An exposed phenylalanine, set among strands and loops bearing mostly polar or small side chains, marked the binding site on the target, a beta-xylosidase C-terminal concanavalin A-like domain-containing protein from leotiomyceta. All structures and effects described here were model predictions, and none was tested experimentally.

Target sequence: MSQFKFANSNEKVPGDGTPPAEFAIKAPPSTDIWSKPPSSIRFTAPILYQSVPLESFKRARAAFNAQWQKKYDQGGLIIVLNATDGSQKWVKTGIELTHGRPHLSVVTKDRWADWGLLPVPSGGAAATLELVREQDNSLWIYLKSPIREVTWVFEEQNVQDCWVGVYAARPSSEGGELFVNFGHLVIDLA

Starting 64-residue minibinder: DDDDDDDDDLANLTDEQRYARAKKMAATWTAQYEKLQGRKLTPEEYEKKMKEATSLAISLLRTL

A model of the two together, with the target as the first chain:
């Protein structure tokens, strides 16, 4: 398994580049991953990732939780497609605090962010999510059962580098830093 | 199945084993929280974080 790296963080990578079974990520306030051009483009939140060839991706899985306290506190799994022309497309999925409660969240960014939400079924602060490249060459997202299909990820051309990993963000400017706990991170490649 | 740290089937833990595993996960997360704070926690702060992290770990194990 390749060494992990941080984007948007000066923190040392957990486990000297190989995260242990349980680890945490600190997200500063005023951080996010979002894109509504031209008015709002934010890619400032910490991402702990492996660089992988897009065609090698099979699945990624993580369990995570936090004390979600501020509006839009979030954390989960992310895949980022870095194109040869420097542009980015991404899919993030996790928990996000909105409408007064934690929600399962899927945001896809092809050109603009598209946000799907479902209240966490348990009402709780934890989830285990899985991203899978299925036989139909779509990205499928599971919480035990499927919650989203994203049809374009593995059809993208000119991807120079693919990041697969986890993220944490605190878009609020208040409340200090958010700590998101992760466990059982798995990234399987062909 | 035994009481050692290398349990591989987290879905089949007894309640006692699940609680023991949750405390271990909580200790790991609390130690990392302390490291990321850049200062030592007081005993009261540490106990509060351990209680929060244990509750979170139990909830997480139920999601597996």
């Amino acid at each position: 398994m390749s060494q992990f790296k941080f984007a948007n963080s000066n923190e040392k990578v957990p486990g000297d580049g190989t995260p242990p079974a349980e680890f945490a990520i600190k997200a500063p306030p005023s951080t996010d991953i979002w894109s509504k051009p031209p008015s709002s483009i934010r890619f400032t939140a910490p991402i702990l990732y492996q660089s992988v060839p897009l065609e090698s991706f099979k699945r990624a899985r993580a369990a995570f939780n936090a004390q979600w306290q501020k509006k839009y506190d979030q954390g989960g799994l992310i895949i980022v497609l870095n194109a040869t022309d420097g542009s980015q497309k991404w899919v993030k999925t996790g928990i996000e605090l909105t409408h007064g409660r934690p929600h399962l969240s899927v945001v896809t960014k092809d050109r603009w962010a598209d946000w799907g939400l479902l209240p966490v079924p348990s009402g709780g602060a934890a989830a285990t999510l899985e991203l899978v490249r299925e036989q139909d060459n779509s990205l499928w997202i599971y919480l035990k059962s499927p919650i989203r299909e994203v049809t374009w990820v593995f059809e993208e051309q000119n991807v120079q580098d693919c990041w697969v990993g986890v993220y944490a963000a605190r878009p609020s400017s208040e409340g200090g830093e958010l700590f998101v706990n992760f466990g059982h991170l798995v990234i399987d490649l062909a | 199945d035994d009481d050692d740290d290398d349990d591989d089937d987290l879905a089949n833990l007894t309640d006692e084993q699940r609680y023991a595993r949750a405390k271990k996960m909580a200790a790991t997360w609390t130690a990392q929280y302390e490291k990321l704070q850049g200062r030592k926690l007081t005993p009261e702060e540490y106990e509060k974080k351990m209680k929060e992290a244990t509750s979170l770990a139990i909830s997480l194990l139920r999601t597996l």

The binder met the target mainly through its second and third helices. Each variant was made by replacing binder residues in the baseline, the best design up to that point, and was compared with it.

Leucine 64 to lysine altered the binder's C-terminal residue, which rested on target Thr128 and hydrogen-bonded through its backbone to target Lys144. According to the model, the replacement likely diminished binding greatly, and it was dropped. No reliable complex emerged, although a positive charge may have been poorly suited to a spot near target Arg61 and Lys144.

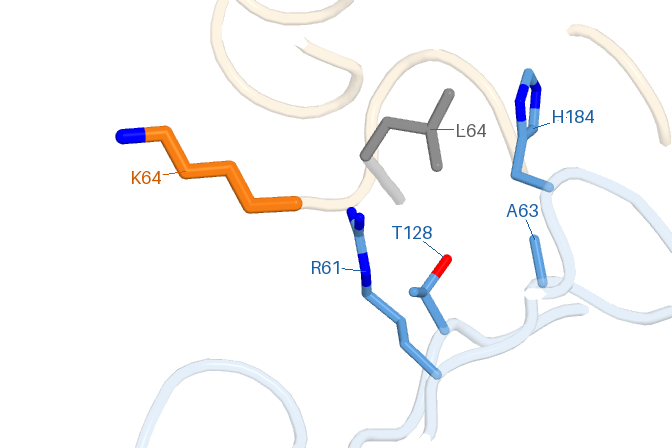
Leucine 64 to lysine, with the old side chain in gray, the new one in orange, and target Arg61, Ala63, Thr128 and His184 in blue. Only one of the repeated predictions is pictured each time, with dashes for its possible hydrogen bonds; a bond that most other predictions lack is treated as absent in the text.

Leucine 36 to glutamine changed a helix 2 residue that lay against target Glu11, Lys26 and Phe179, with a backbone hydrogen bond to that lysine. The replacement weakened predicted affinity, and the baseline stood. The binder could not be placed with confidence, perhaps because a polar amide covered the phenylalanine ring less well than leucine.

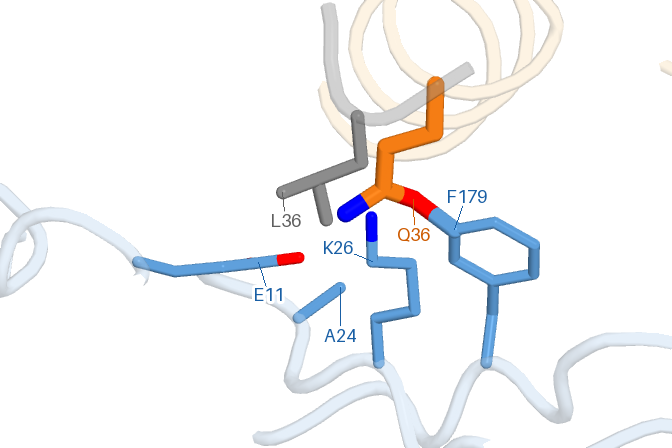
Leucine 36 to glutamine, with target Glu11, Ala24, Lys26 and Phe179.

Leucine 60 to methionine was paired with leucine 64 to isoleucine. The former leucine, in helix 3, contacted target Ala63 and Phe64, and the latter target Thr128 and Lys144. Under this variant, interaction with the target was predicted to be favoured, and it became the baseline. Met60 kept both contacts and also reached target Ala126, while Ile64 retained only the backbone bond. The longer, flexible methionine may have fitted the surface better, but neither replacement was tested alone.

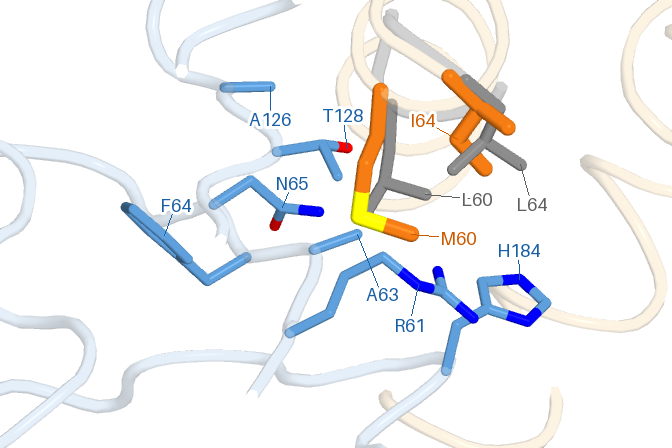
Leucine 60 to methionine and leucine 64 to isoleucine, with target Ala63, Phe64, Ala126 and Thr128 among the residues shown.

Leucine 10 to glutamate and threonine 28 to arginine changed a helix 1 contact with target His184 and a helix 2 contact with target Glu22, respectively. This binder was expected to hold the target more tightly, and both replacements were carried forward. Arg28 added a salt bridge to its packing against target Glu22, Glu10 only grazed the histidine, and binder Leu36 regained contact with target Glu11. The new charge pair was a plausible, though not isolated, source of the gain.

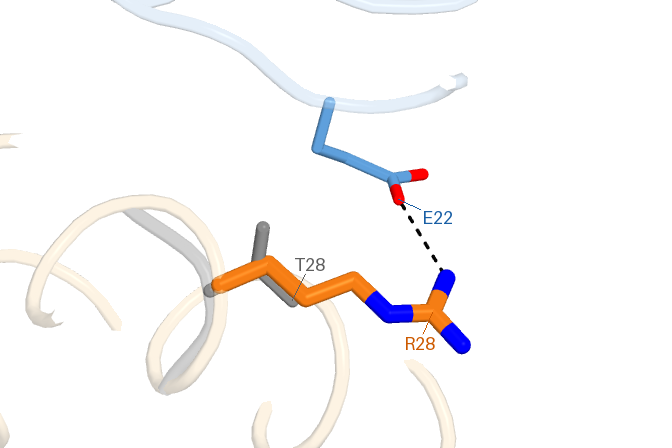
Threonine 28 to arginine, with target Glu22.

Leucine 36 to aspartate was combined with leucine 56 to tyrosine. Binder Leu36 covered target Glu11, Ala24, Lys26 and Phe179, while Leu56, in helix 3, lay along target Asn65, Ala66 and Gln67. The pair sharply weakened computed binding and was discarded. No dependable pose was obtained. An acid beside target Glu11 and Phe179, a bulky ring at binder position 56, or both could have been responsible.

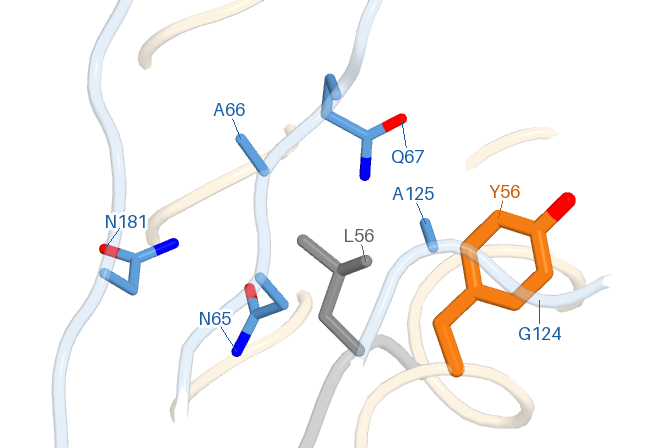
Leucine 56 to tyrosine, with target Asn65, Ala66, Gln67 and their neighbours.

Leucine 36 to arginine altered the same contact around target Phe179, with no accompanying replacement. By the model's account, it likely diminished binding severely, so leucine stayed. Arg36 formed a salt bridge with target Glu11, hydrogen-bonded to the backbone of target Ala24 and still touched the phenylalanine, but lost target Lys26. The new polar bonds apparently could not make up for leucine's compact nonpolar fit and backbone hydrogen bond.

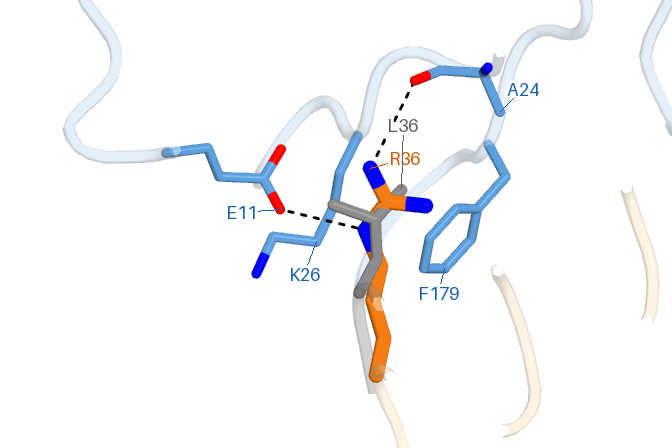
Leucine 36 to arginine, with target Glu11, Ala24, Lys26 and Phe179.

Arginine 21 to lysine and glutamine 37 to threonine involved two helix 2 residues then in marginal contact, the first with target His184 and the second with target Glu177 and Phe179. They left predicted affinity about as it was and were not adopted. Lys21 remained peripheral, and Thr37 settled against target Phe179 while binder Leu36 lost target Glu11, changes that may have offset each other.

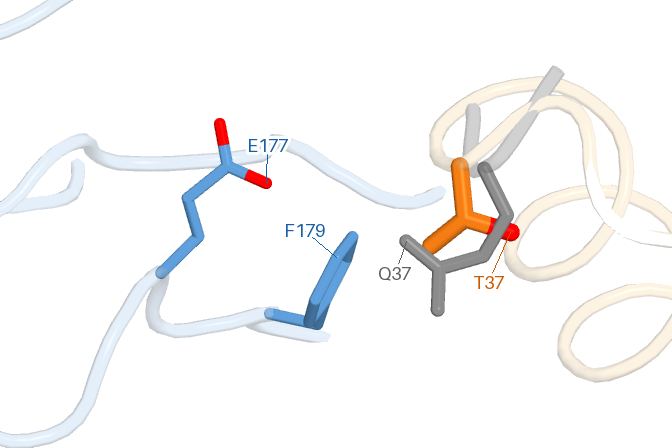
Glutamine 37 to threonine, with target Glu177 and Phe179.

Tyrosine 33 to tryptophan came with arginine 62 to phenylalanine. The tyrosine, in helix 2, leaned on target Phe179, and the arginine, in helix 3, brushed target Lys144. Under this variant, the modelled interaction was strongly disfavoured, and the baseline was retained. No trustworthy complex was available to explain why. The larger indole may have crowded the interface, but an effect of Phe62 could not be excluded.

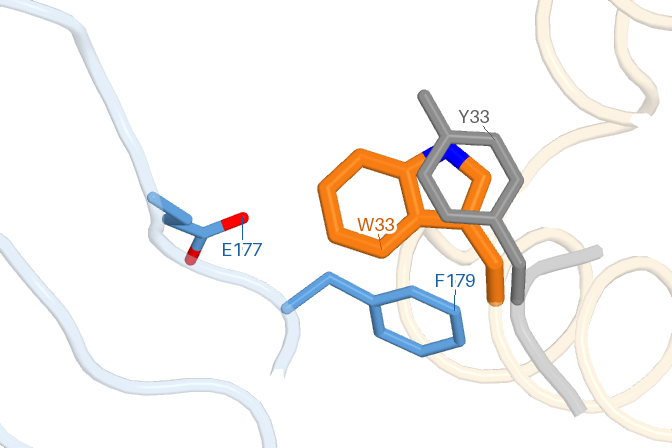
Tyrosine 33 to tryptophan, with target Glu177 and Phe179.

Glutamine 32 to serine shortened a helix 2 side chain that rested on target Phe23. The resulting binder was predicted to bind more tightly and became the baseline. Ser32 touched target Phe23 and Ala24 and hydrogen-bonded to the latter's backbone, as glutamine had in the starting design. Binder Leu36 also reached target Ile25, suggesting that the small hydroxyl side chain let the helix fit more closely against this strand.

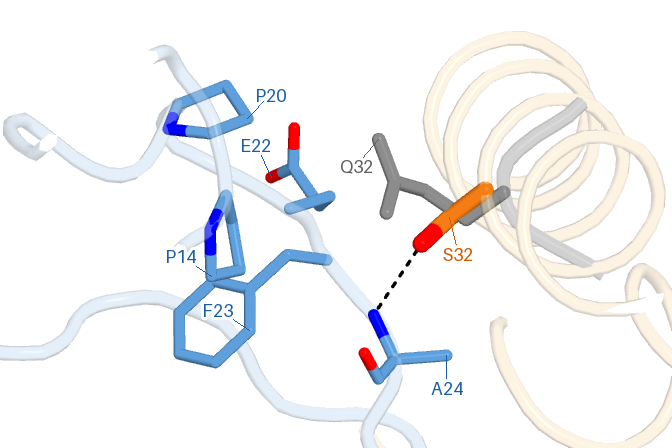
Glutamine 32 to serine, with target Pro14, Pro20, Glu22, Phe23 and Ala24.

Arginine 21 to phenylalanine and tyrosine 33 to phenylalanine changed one residue that then lacked a stable target contact and another that met target Phe179. Computed binding was essentially unchanged, as was the baseline. Phe21 found no lasting partner, and Phe33 preserved the aromatic contact, implying that the tyrosine's ring mattered more than its hydroxyl.

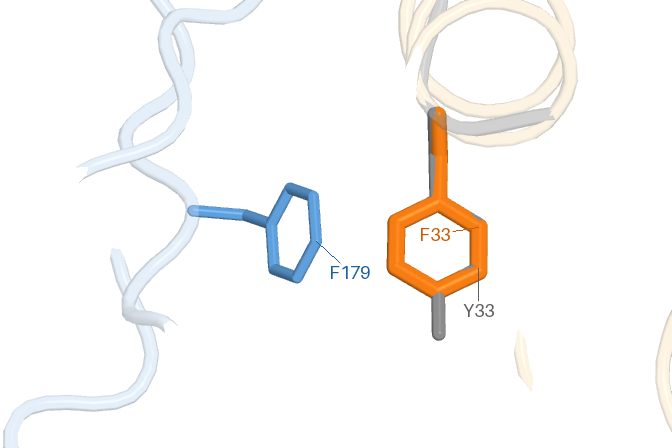
Tyrosine 33 to phenylalanine, with target Phe179.

Alanine 53 to glutamine lengthened a helix 3 residue that had made no consistent contact with the target. From what the model indicated, it likely enhanced binding, and it was kept. Gln53 hydrogen-bonded to target Asn181, its amide apparently spanning a gap that a methyl group could not.

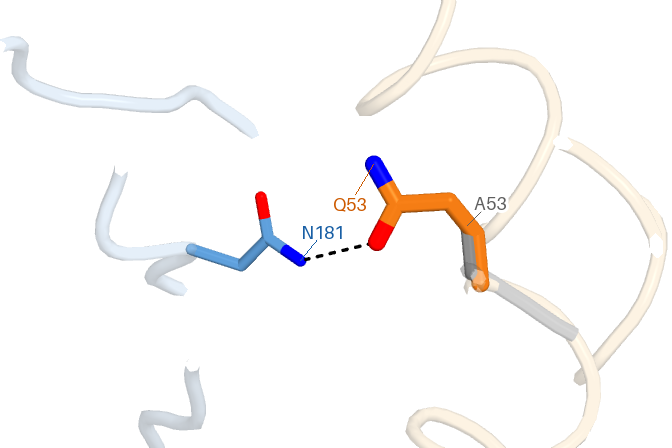
Alanine 53 to glutamine, with target Asn181.

Arginine 28 to tyrosine accompanied glutamine 37 to serine. The arginine was salt-bridged to target Glu22, and the glutamine skimmed target Glu177 and Phe179. Predicted affinity stayed roughly level, and neither replacement was retained. Tyr28 still lay against the target's Glu22, binder Arg21 took over the salt bridge, and Ser37 contacted target Phe179. These gains may have balanced the losses, which included binder Ser32's contact with target Phe23 and its hydrogen bond to target Ala24.

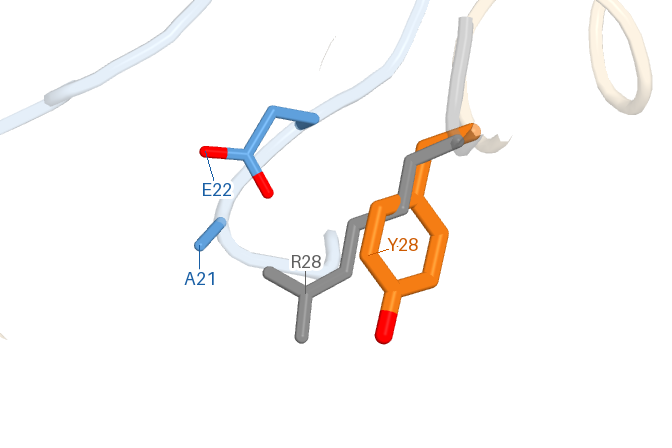
Arginine 28 to tyrosine, with target Ala21 and Glu22.

Threonine 63 to proline affected the end of helix 3, where the threonine sat on target Ala126 and Ala127 and hydrogen-bonded to target Thr128. Interaction was predicted to be disfavoured under this variant, which was set aside. Pro63 had no stable target contact, and binder Ile64 lost the packing it had by then acquired against target Ala63 and His184, although binder Met60 gained target Asn65. Proline lacks both a hydroxyl and a backbone amide hydrogen, and probably unsettled the helix end.

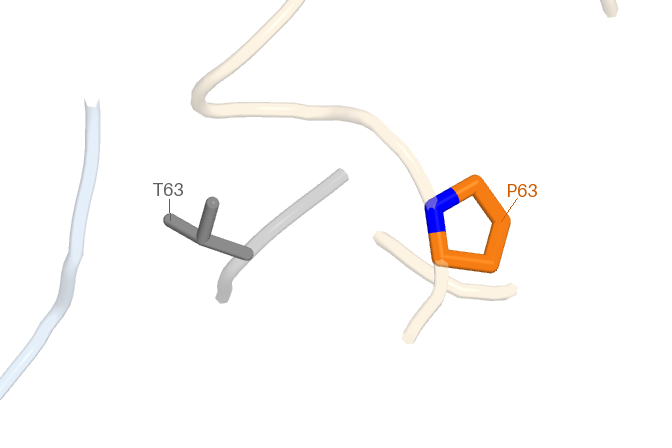
Threonine 63 to proline, with the old binder superimposed on the new pose.

Aspartate 7 to leucine, alanine 11 to arginine, glutamine 37 to valine and serine 59 to alanine were made together. The first two positions, in helix 1, had no persistent target contacts, while Gln37 lightly touched target Glu177 and Phe179, and Ser59 grazed target Ala126. This binder was expected to bind more tightly, and all four replacements entered the baseline.

Leu7 lay against target Arg61 and His184, and Val37 against target Phe179, whereas Arg11 and Ala59 added no contacts. Binder Glu10 gained a hydrogen bond to target His184 and binder Arg21 a salt bridge to target Glu22, while binder Ile64 lost target Ala63. Extra nonpolar coverage at both ends of the site may have helped, though no single replacement could be credited.

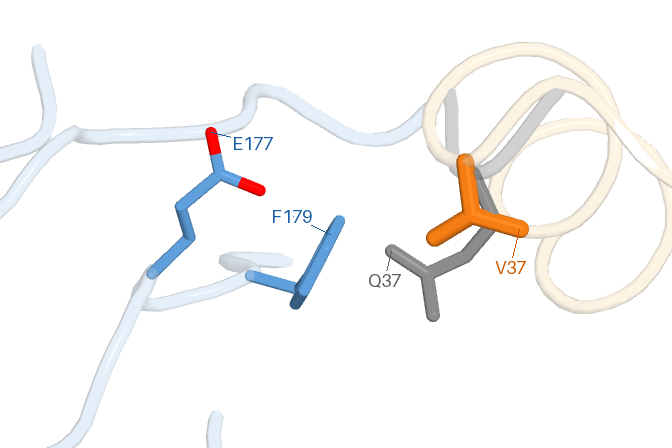
Glutamine 37 to valine, with target Glu177 and Phe179.

Arginine 21 to asparagine and isoleucine 64 to glycine changed, respectively, a salt-bridge partner of target Glu22 and a residue then resting on target Thr128 and His184. Together they greatly weakened modelled binding and were rejected. Asn21 made no stable contact, Gly64 offered only a backbone hydrogen bond to target Lys144, and binder Leu7 and Glu10 lost their target contacts. Removing the charge pair, the terminal side chain or both may have loosened helix 1 as well.

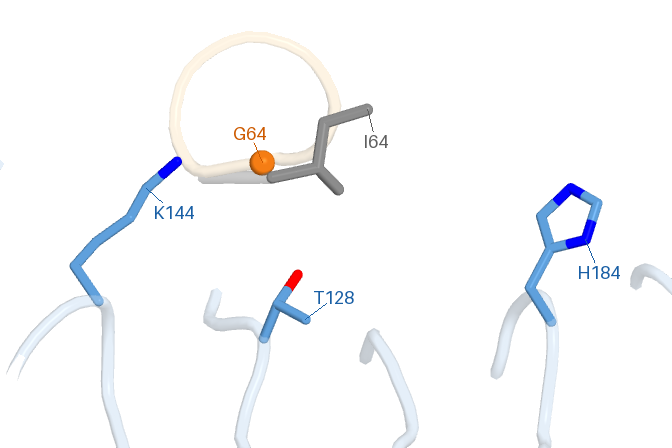
Isoleucine 64 to glycine, with target Thr128, Lys144 and His184.

Arginine 28 to lysine was joined by threonine 63 to lysine. The arginine paired with target Glu22, and the threonine met target Ala126, Ala127 and Thr128. On the model's evidence, the variant likely diminished binding, and the baseline held. Lys28 preserved the salt bridge, but Lys63 found no regular partner, and binder Leu7 and Arg21 lost their target contacts. Loss of the threonine seemed the likelier cause, in keeping with the proline variant.

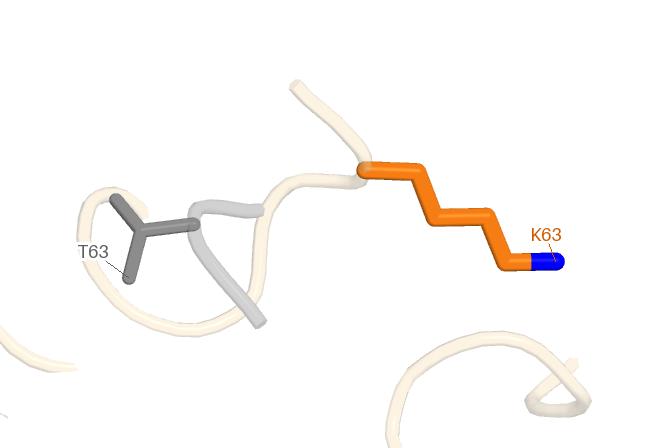
Threonine 63 to lysine, with the old binder superimposed on the new pose.

Tryptophan 29 to tyrosine, tyrosine 33 to methionine, leucine 36 to alanine and glutamine 53 to glutamate formed one variant. Trp29, in helix 2, spanned target Glu22, Phe23, Asn65, Asn181 and Phe182, hydrogen-bonding to the backbone of the last. Tyr33 met target Phe179, Leu36 covered that ring along with target Glu11 and Ala24 through Lys26, and Gln53 bonded to target Asn181. The combination weakened predicted affinity by a wide margin and was not kept.

The binder shifted on the target, although Tyr29, Met33 and Glu53 preserved most of their predecessors' contacts. Ala36 scarcely reached the target, and contacts of binder position 29 with target Asn65 and binder Met60 with target Ala126 disappeared. Reduced packing at position 36 fitted the earlier results there, but the four effects could not be separated.

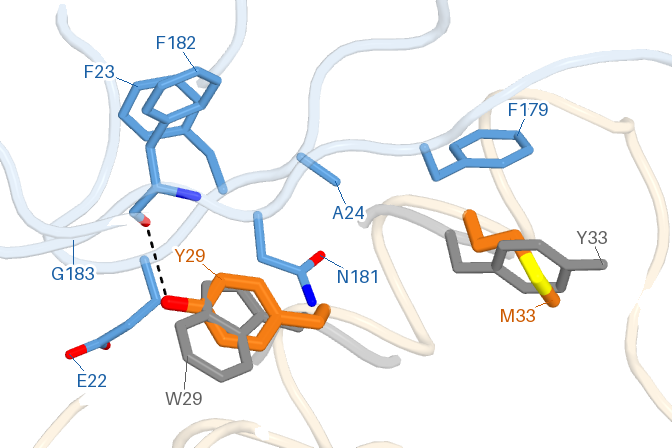
Tryptophan 29 to tyrosine and tyrosine 33 to methionine, with target Glu22, Phe23, Phe179, Asn181 and Phe182 among the residues shown.

The best design overall was the baseline carrying Leu7, Glu10, Arg11, Arg28, Ser32, Val37, Gln53, Ala59, Met60 and Ile64. It was predicted to bind far better than the starting design, with a confidently modelled interface.

Final sequence: DDDDDDLDDERNLTDEQRYARAKKMAARWTASYEKLVGRKLTPEEYEKKMKEQTSLAIAMLRTI

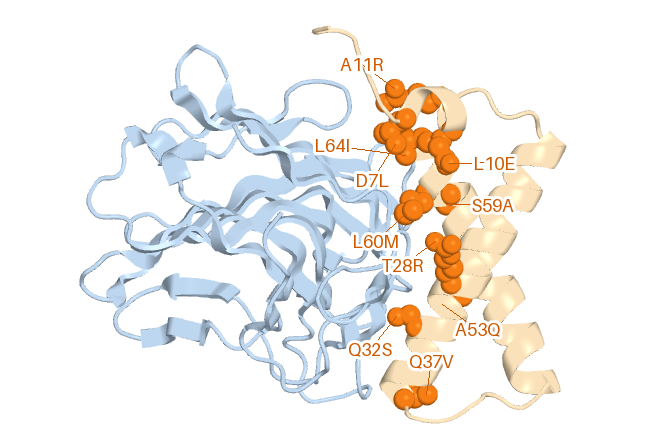
The final complex, with the target in pale blue, the binder in pale orange and side chains that differ from the start as orange spheres.

The predictions favoured a binder that surrounded target Phe179 with nonpolar surface, using leucine at position 36 and tyrosine or phenylalanine at 33. Binder Trp29 occupied the centre of the interface, though its contribution was never isolated. The clearest predicted gains came from polar side chains of suitable length: serine at 32 for the backbone of target Ala24, and glutamine at 53 for target Asn181. Threonine at 63 suited target Thr128. Combined replacements also supported a positive charge near target Glu22, from binder position 28 or 21, and nonpolar residues at 7, 37, 60 and 64. The predictions argued against polar or charged residues at binder position 36, proline at 63 and lysine at 64. Less certainly, because other replacements accompanied them, they also disfavoured alanine at 36, tryptophan at 33, tyrosine at 56, lysine at 63 and glycine at 64.